A minibinder against a homing endonuclease from Jimgerdemannia flammicorona

The binder covers a mostly helical surface of this homing endonuclease, together with adjoining loops, where nonpolar side chains lie among polar and charged ones. It has 79 residues and meets the target mainly through its first and fourth helices. All structures and binding outcomes described here come from computation, and none has been measured.

The target, possibly one domain of the full protein: MGVKLIPEGHIMYLLLSPIALAHWIMSDGQSHGNLGLFLCTHSFSIPDVVRLMNVLMVRYNLDCTLRMDHGKYPMIYIQARSMPKLQTIVSSYMDPSMLYKIQHIPPKMSISLSLE

The starting binder: SMSLEEEFDLTIKGAKSFIDSVEGKDPEAAKDPLFIKLKKLVKKVEKEGKSDKKKMKEDLHQIISLVFALIKKYNSQNQ

The predicted pose of the binder on its target:
Amino acid sequence: MGVKLIPEGHIMYLLLSPIALAHWIMSDGQSHGNLGLFLCTHSFSIPDVVRLMNVLMVRYNLDCTLRMDHGKYPMIYIQARSMPKLQTIVSSYMDPSMLYKIQHIPPKMSISLSLE
Amino acid sequence: SMSLEEEFDLTIKGAKSFIDSVEGKDPEAAKDPLFIKLKKLVKKVEKEGKSDKKKMKEDLHQIISLVFALIKKYNSQNQ
């Protein structure tokens, strides 16, 4: 009876919509100094975190890595290079007061400004 | 990018599959008031359909909030 309620992989693919991803970022996201984004996954086992990462990478083509908080707790780190794509996916579903969580300063933006 | 109508369909399908999975695997979780609220909401939202985009977004946010709350609750109990 202590079976986890983590949805199976195909159910997770269905449930992790742009609205769901926005909700997850607002509730458990932490900006990495205007670079990438940490998603807190303390409630999940390592295999379940990997399933979540696979959805992010396969469905949304977001580059992410597994990070271990204090060597114990898995976190998903969405790489800085994927942040522009993440913004286009979720920004319209986020509360404006929480958009700071997905703010980042892209290196290509500074190059683009100098080339104008 | 996915249209709101596509996201509505996927979310309803996913929520119904999640509900079926919980009822098949964990009868005690299926008695949880949050789970009962999720089932009622999914039925209501499915019947209301896609006539109002603002209401669709609000309803999908509510469904997702309940699903995540249930996942967090029952994963925390296992660890």

Each mutant carries one or more swaps in the binder and is compared with the running best, initially the starting design. Swaps are carried forward only when the mutant improves on it.

1. Binding to the target under the swap of Gly14 to Ala is predicted to be impaired. Gly14, in the first helix, only grazes the target's Ile11, Leu14 and Leu15, and the mutant has no reliable placement on the target. Alanine usually suits both a helix and nonpolar neighbours, so these contacts do not explain the loss.

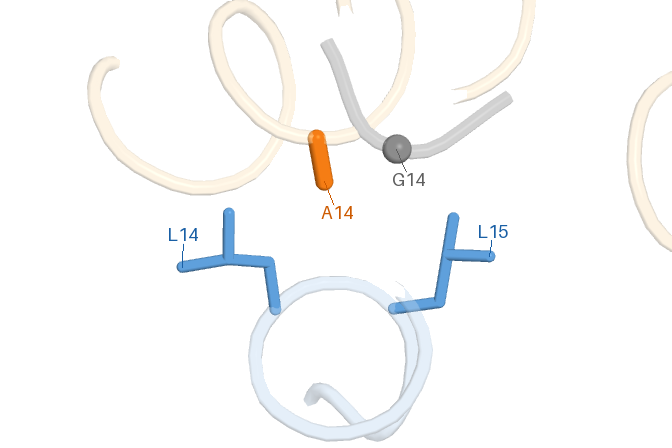
The swap of Gly14 to Ala beside the target's Leu14 and Leu15, with the old side chain gray, the new one orange and target residues blue. The close-ups each come from a single predicted structure, whose polar contacts are dashed; the text counts only contacts that most of the models share.

2. With Ala15 swapped to Tyr, the interface is likely worse than that of the running best. Ala15 makes only faint contact with the target's Leu15, and no dependable complex emerges for the mutant. A large aromatic ring may be hard to accommodate here, whether against the target or within the binder.

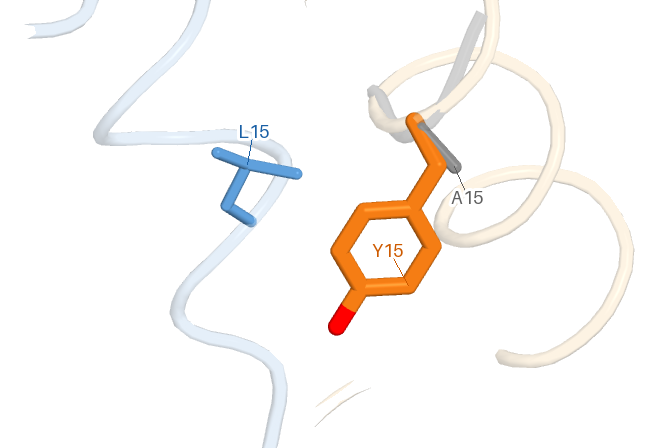
The swap of Ala15 to Tyr near the target's Leu15.

3. Carrying Glu7 to Pro and Phe18 to Asp, the binder is expected to bind less readily. Glu7 hydrogen-bonds to the target's Ser17, Tyr93 and Ile19 backbone, while Phe18 rests against the target's Pro7. The mutant's position is uncertain. Proline cannot make those bonds and tends to disrupt helices, and aspartate puts a charge into a nonpolar contact, so either could be responsible.

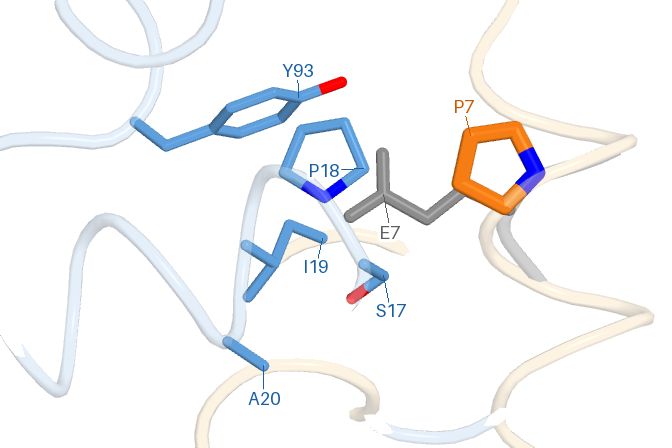
The swap of Glu7 to Pro, laid onto the earlier design's pose, with the target's Ser17, Pro18, Ile19, Ala20 and Tyr93.

4. Swapping Gly14 to Ala and His61 to Glu presumably makes the binder inferior to the running best. His61, in the fourth helix, lies against the target's Ile19, an unpromising neighbour for a carboxylate. The mutant cannot be placed with confidence, but Ala14 alone has that effect, so little is learned about glutamate.

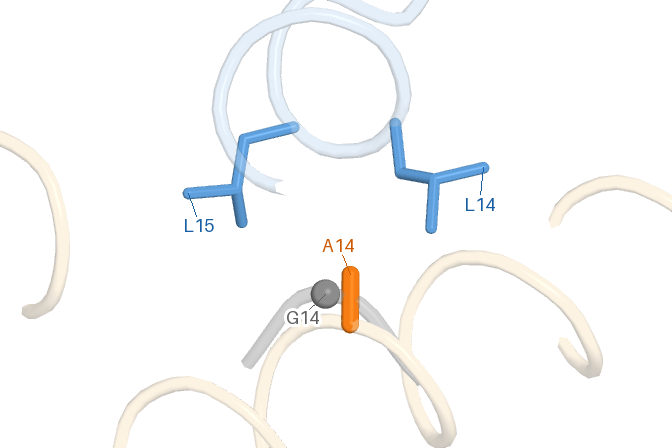
The swap of Gly14 to Ala with the target's Leu14 and Leu15.

5. Under Leu4 to Glu and Lys13 to Glu, predicted binding is about preserved. Position 4 trades a glancing contact with the target's Ile19 for one with Tyr93, and position 13 leans on the target's Leu14 with either charge. The binder's Glu7 gains a salt bridge to the target's Arg59 but loses its bonds to Ser17 and the Ile19 backbone. These changes may offset each other, and neither swap is kept.

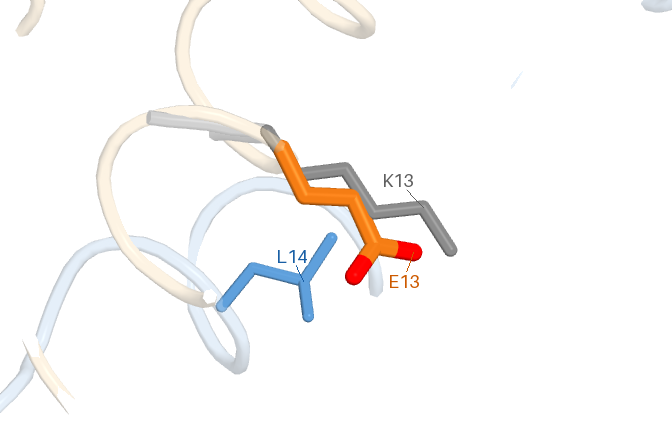
The swap of Lys13 to Glu next to the target's Leu14.

6. With His61 swapped to Leu and Ile64 to Val, the interface is likely about as good as that of the running best. Leu61 keeps the contact with the target's Ile19 and reaches His23, while the shorter Val64 retains the target's Ala20 but lets go of His23. One side chain may be covering for the other. The binder's Glu7 again exchanges hydrogen bonds for the bridge to the target's Arg59, and the pair is dropped.

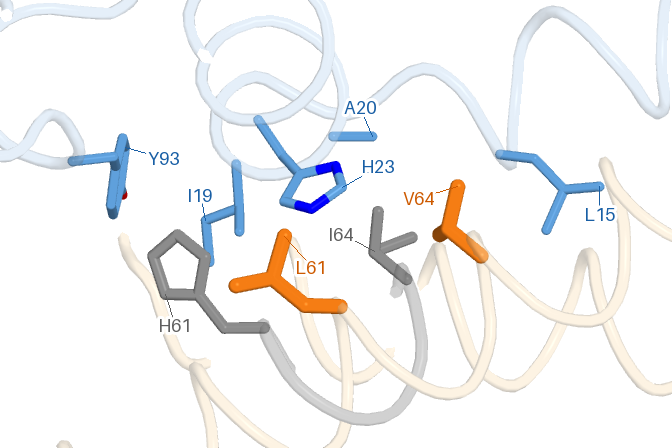
The swaps of His61 to Leu and Ile64 to Val among the target's Leu15, Ile19, Ala20, His23 and Tyr93.

7. Given Leu60 to Val, the binder is predicted to bind less readily. Leu60 extends from the fourth helix to the target's Ile19, and the mutant finds no convincing binding position. Valine is also nonpolar, but it is shorter and less at home in a helix, which suggests that hydrophobicity alone is insufficient.

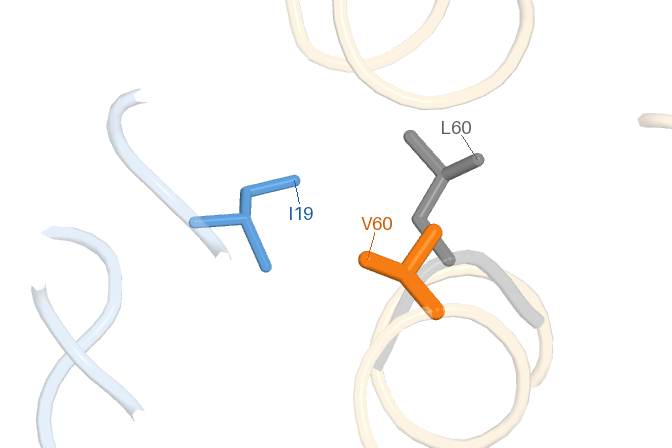
The swap of Leu60 to Val beside the target's Ile19.

8. Swapping Leu60 to Ser is expected to leave the binder inferior to the running best. Again the complex is poorly defined. Small, polar serine offers the target's Ile19 little surface, and together with the valine mutant it points to a need for leucine's reach and nonpolar bulk.

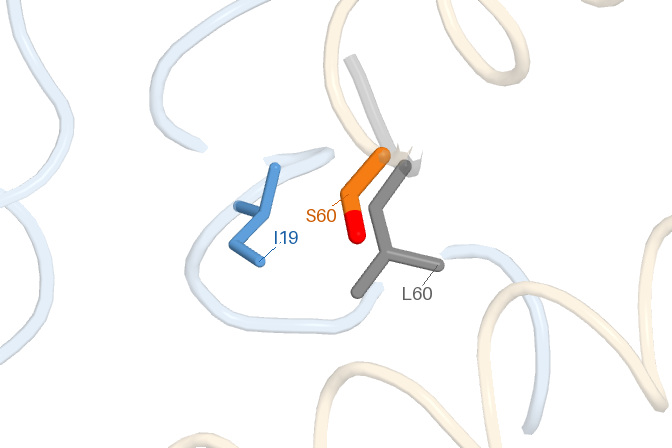
The swap of Leu60 to Ser beside the target's Ile19.

9. Modelled binding is impaired under Ser17 to Phe and Asn75 to Ile. The binder's Ser17 sits against the target's Ile11, and its Asn75 hydrogen-bonds to the backbone of the target's Ser43. No trustworthy arrangement is found for the mutant. Phenylalanine may crowd the first contact and isoleucine cannot supply the side-chain bond, but their effects cannot be separated.

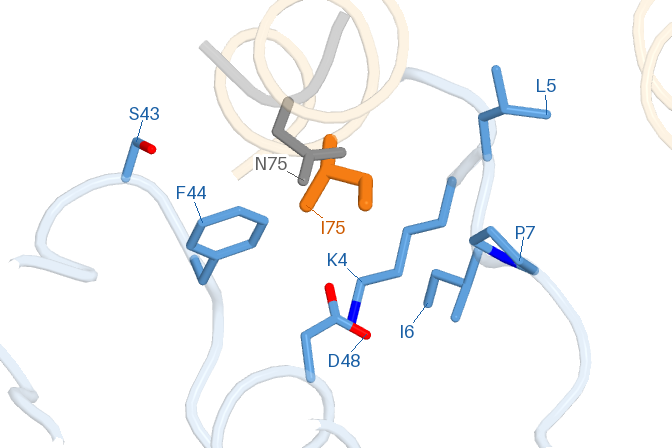
The swap of Asn75 to Ile, with target residues including Lys4, Pro7, Ser43 and Phe44.

10. With Leu4 swapped to Asn and Leu60 to Ser, the interface is likely worse than that of the running best. The target's Ile19 is brushed by Leu4 and more firmly engaged by Leu60; with both made polar, the binder has no settled position. Ser60 does this by itself, so Asn4 need not be at fault.

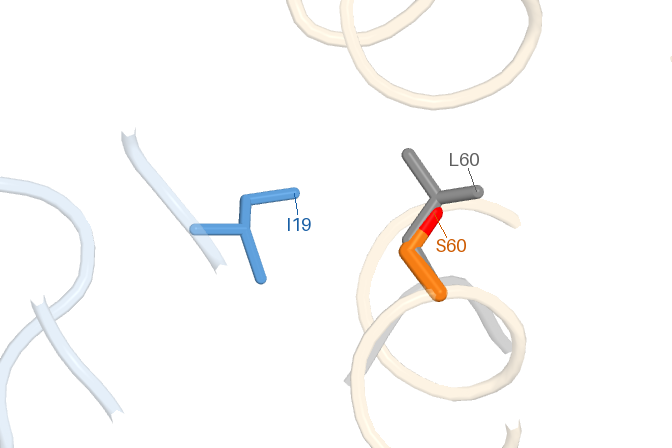
The swap of Leu60 to Ser with the target's Ile19.

11. Bearing Ser65 to Asp and Tyr74 to Trp, the binder is expected to bind less readily. Ser65 scarcely reaches the target's His23, whereas Tyr74 lies against the target's Leu5. The mutant's placement is unreliable. The added charge or the larger ring could be to blame, and the contacts do not say which.

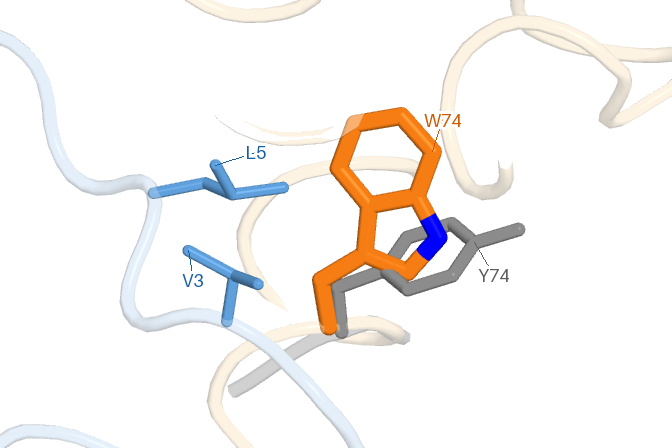
The swap of Tyr74 to Trp near the target's Val3 and Leu5.

12. Swapping Glu7 to Gln makes the binder far superior to the running best in predicted binding. Gln7 gives up the hydrogen bond to the target's Ser17, keeps those to Tyr93 and the Ile19 backbone, and now also nestles against Tyr93. The binder's Leu10 gains contact with the target's Ser17. A neutral amide can both donate and accept hydrogen bonds, and it probably costs less than a carboxylate to shield from water beside the target's Pro18 and Ile19. This mutant becomes the running best.

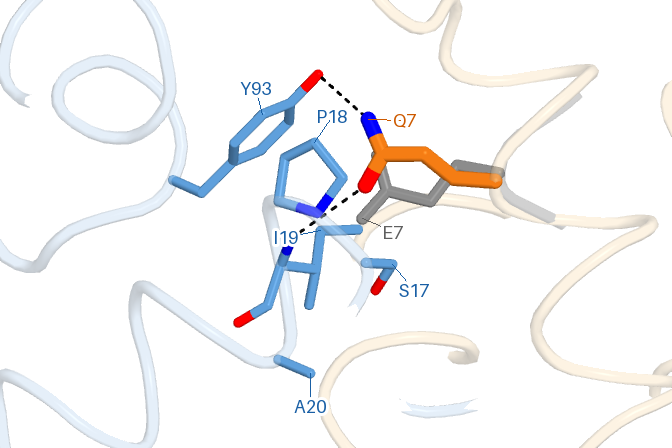
The swap of Glu7 to Gln among the target's Ser17, Pro18, Ile19, Ala20 and Tyr93.

13. Binding under Gly14 to Val is predicted to be about preserved. Val14 sits snugly against the target's Ile11 and Leu15, and the binder's Phe18, Ile64 and Phe68 gain contacts, while its Met2, Gln7 and Leu10 each lose one. Since valine fits, simple crowding is a poor explanation for the alanine result, although that mutant lacked Gln7. Gly14 stays.

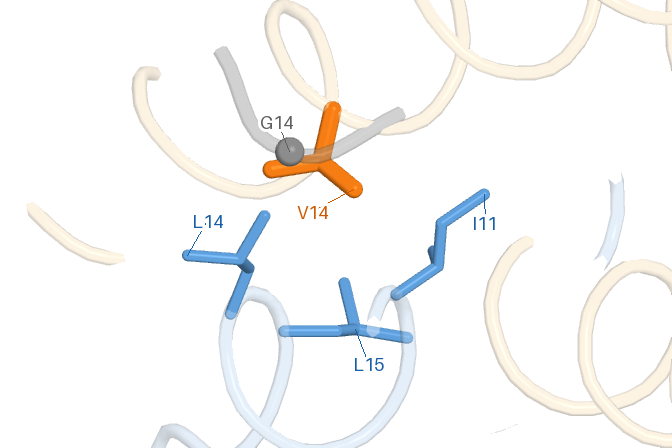
The swap of Gly14 to Val facing the target's Ile11, Leu14 and Leu15.

14. With Asp26 swapped to Ile, the interface is likely on a level with that of the running best. This loop position shifts its contact from the target's Val3 to Ile6, while the binder's Val22 and Ala29 lose the target's Leu5 and its His61 loses His23. The new nonpolar contact seems to bring no net benefit, and Asp26 is retained.

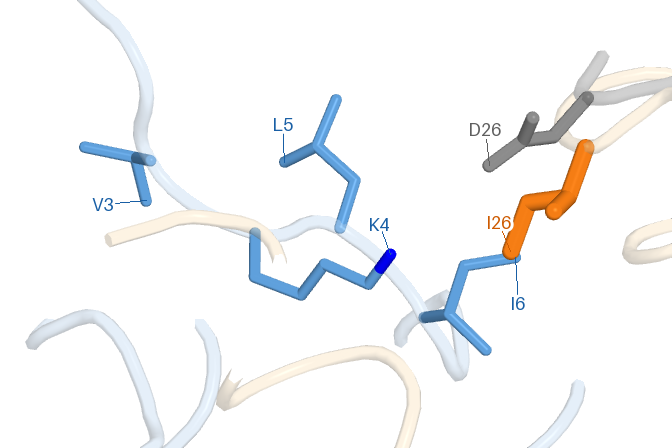
The swap of Asp26 to Ile alongside the target's Val3, Lys4, Leu5 and Ile6.

15. With Phe18 swapped to Asp alone, the binder is predicted to bind far less readily. The ring that met the target's Pro7 is gone, and no credible complex remains. Aspartate probably both leaves a gap and brings an unpaired charge to a nonpolar patch. It could therefore account for the third mutant's outcome, though Pro7 in that binder may also have contributed.

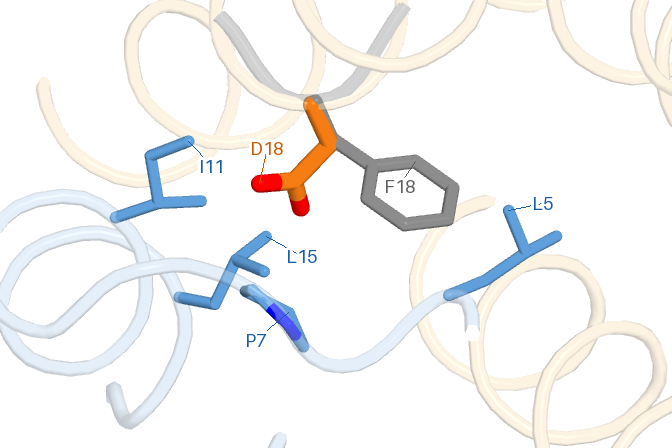
The swap of Phe18 to Asp, laid onto the earlier design's pose, with the target's Leu5, Pro7, Ile11 and Leu15.

16. Swapping Thr11 to Ile and Lys25 to Asn presumably makes the binder superior to the running best. Thr11 only skims the target's Ser17, whereas isoleucine settles against both Ser17 and Ile19. Position 25 gives up a salt bridge to the target's Glu8 and meets Leu5 instead. The binder shifts, bringing its Leu10 onto the target's Leu15 and its Phe18 onto the target's Ile11, while contacts with the target's Leu14 lapse. Better nonpolar packing may outweigh the lost bridge, but neither swap can be credited alone. Both enter the running best.

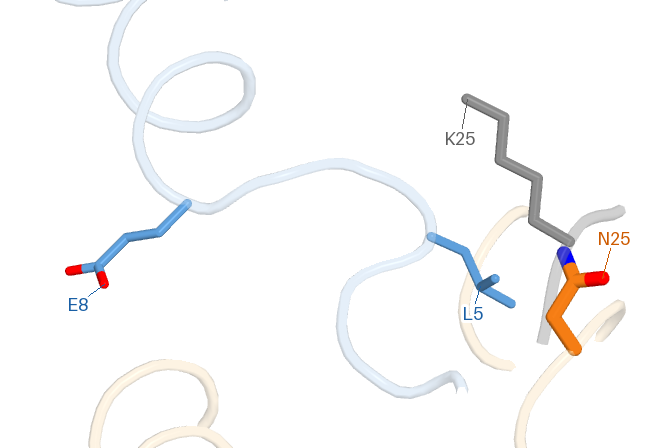
The swap of Lys25 to Asn near the target's Leu5 and Glu8.

17. Predicted binding under His61 to Thr is severely impaired. In the running best, His61 lies against the target's Ile19 and Tyr93 and hydrogen-bonds to His23. Thr61 keeps only a marginal contact with Ile19, and the binder's Met2, Leu10 and Ser21 lose the target's Arg59, Leu15 and Ile6, respectively. Threonine appears too short to span the site, so His61 stays.

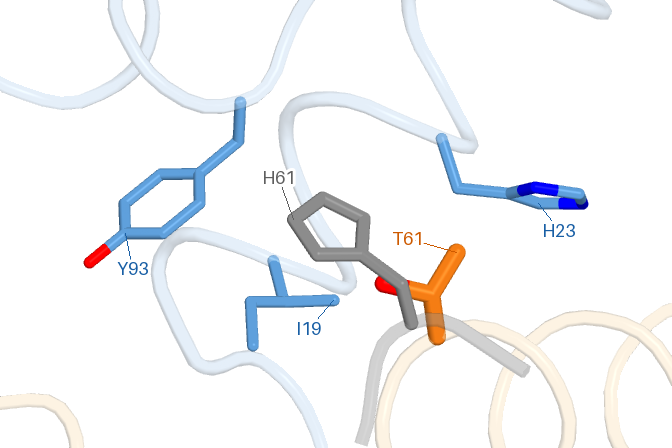
The swap of His61 to Thr with the target's Ile19, His23 and Tyr93.

18. With His61 swapped to Phe, the interface is likely far worse than that of the running best. Phe61 touches the target's Ile19, His23 and Met26, but loses Tyr93 and the hydrogen bond. The binder moves, shedding the same outlying contacts as with threonine, despite a salt bridge gained between its Lys72 and the target's Asp28. Bulk seems unable to replace histidine's shape and polarity in this arrangement. Leucine was tolerated earlier, but alongside Val64 and in a design where His61 made no such bond. The swap is not kept.

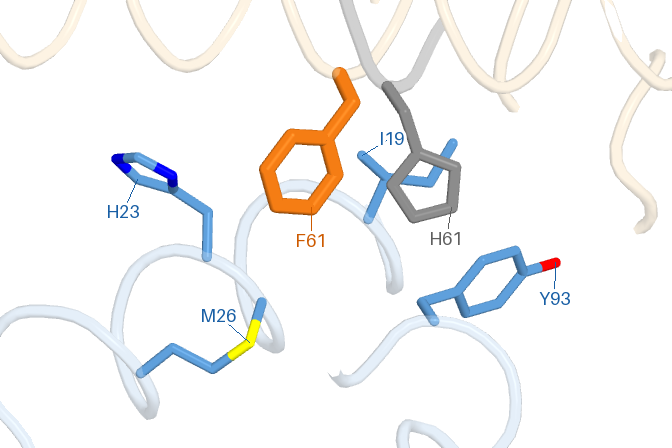
The swap of His61 to Phe among the target's Ile19, His23, Met26 and Tyr93.

The best design overall is the sixteenth mutant, which combines Gln7, Ile11 and Asn25. It is predicted to bind far better than the starting design, with a confidently modelled interface.

Its sequence: SMSLEEQFDLIIKGAKSFIDSVEGNDPEAAKDPLFIKLKKLVKKVEKEGKSDKKKMKEDLHQIISLVFALIKKYNSQNQ

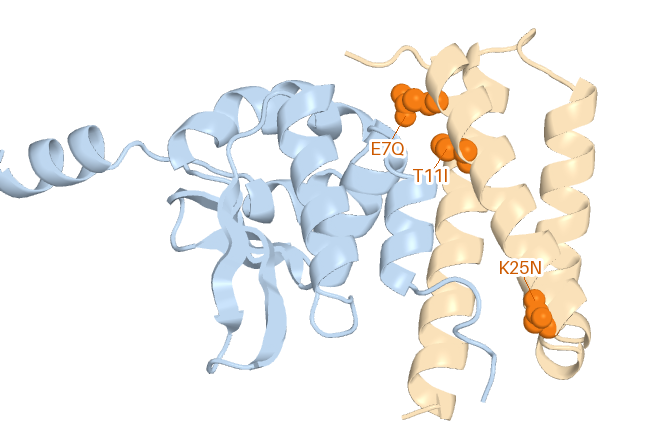
The whole final complex, with the target pale blue, the binder pale orange and the side chains that differ from the start as orange spheres.

The predictions favor a binder that surrounds the target's Ile19 with closely fitting side chains. At binder position 7 they favor neutral glutamine, hydrogen-bonded to the target's Ile19 backbone and Tyr93. At 60 they favor a full-length leucine, and at 61 a histidine that spans the target's Ile19 and Tyr93 while bonding to His23. Isoleucine at 11 and asparagine at 25 are favored as a pair.

A second nonpolar patch, around the target's Ile11, Met12, Leu15 and Trp24, is covered by the binder's Leu10, Phe18, Ile64, Val67, Phe68 and Ile71. Of these, only Phe18 is tested alone, and it appears to need a large nonpolar side chain. The predictions argue against aspartate at 18, shorter residues at 60, threonine or phenylalanine at 61, tyrosine at 15 and, at least in the starting design, alanine at 14. Added nonpolar contact at 14 or 26 brings no predicted gain, so fit around the target's Ile19 appears to matter more than extra hydrophobic surface.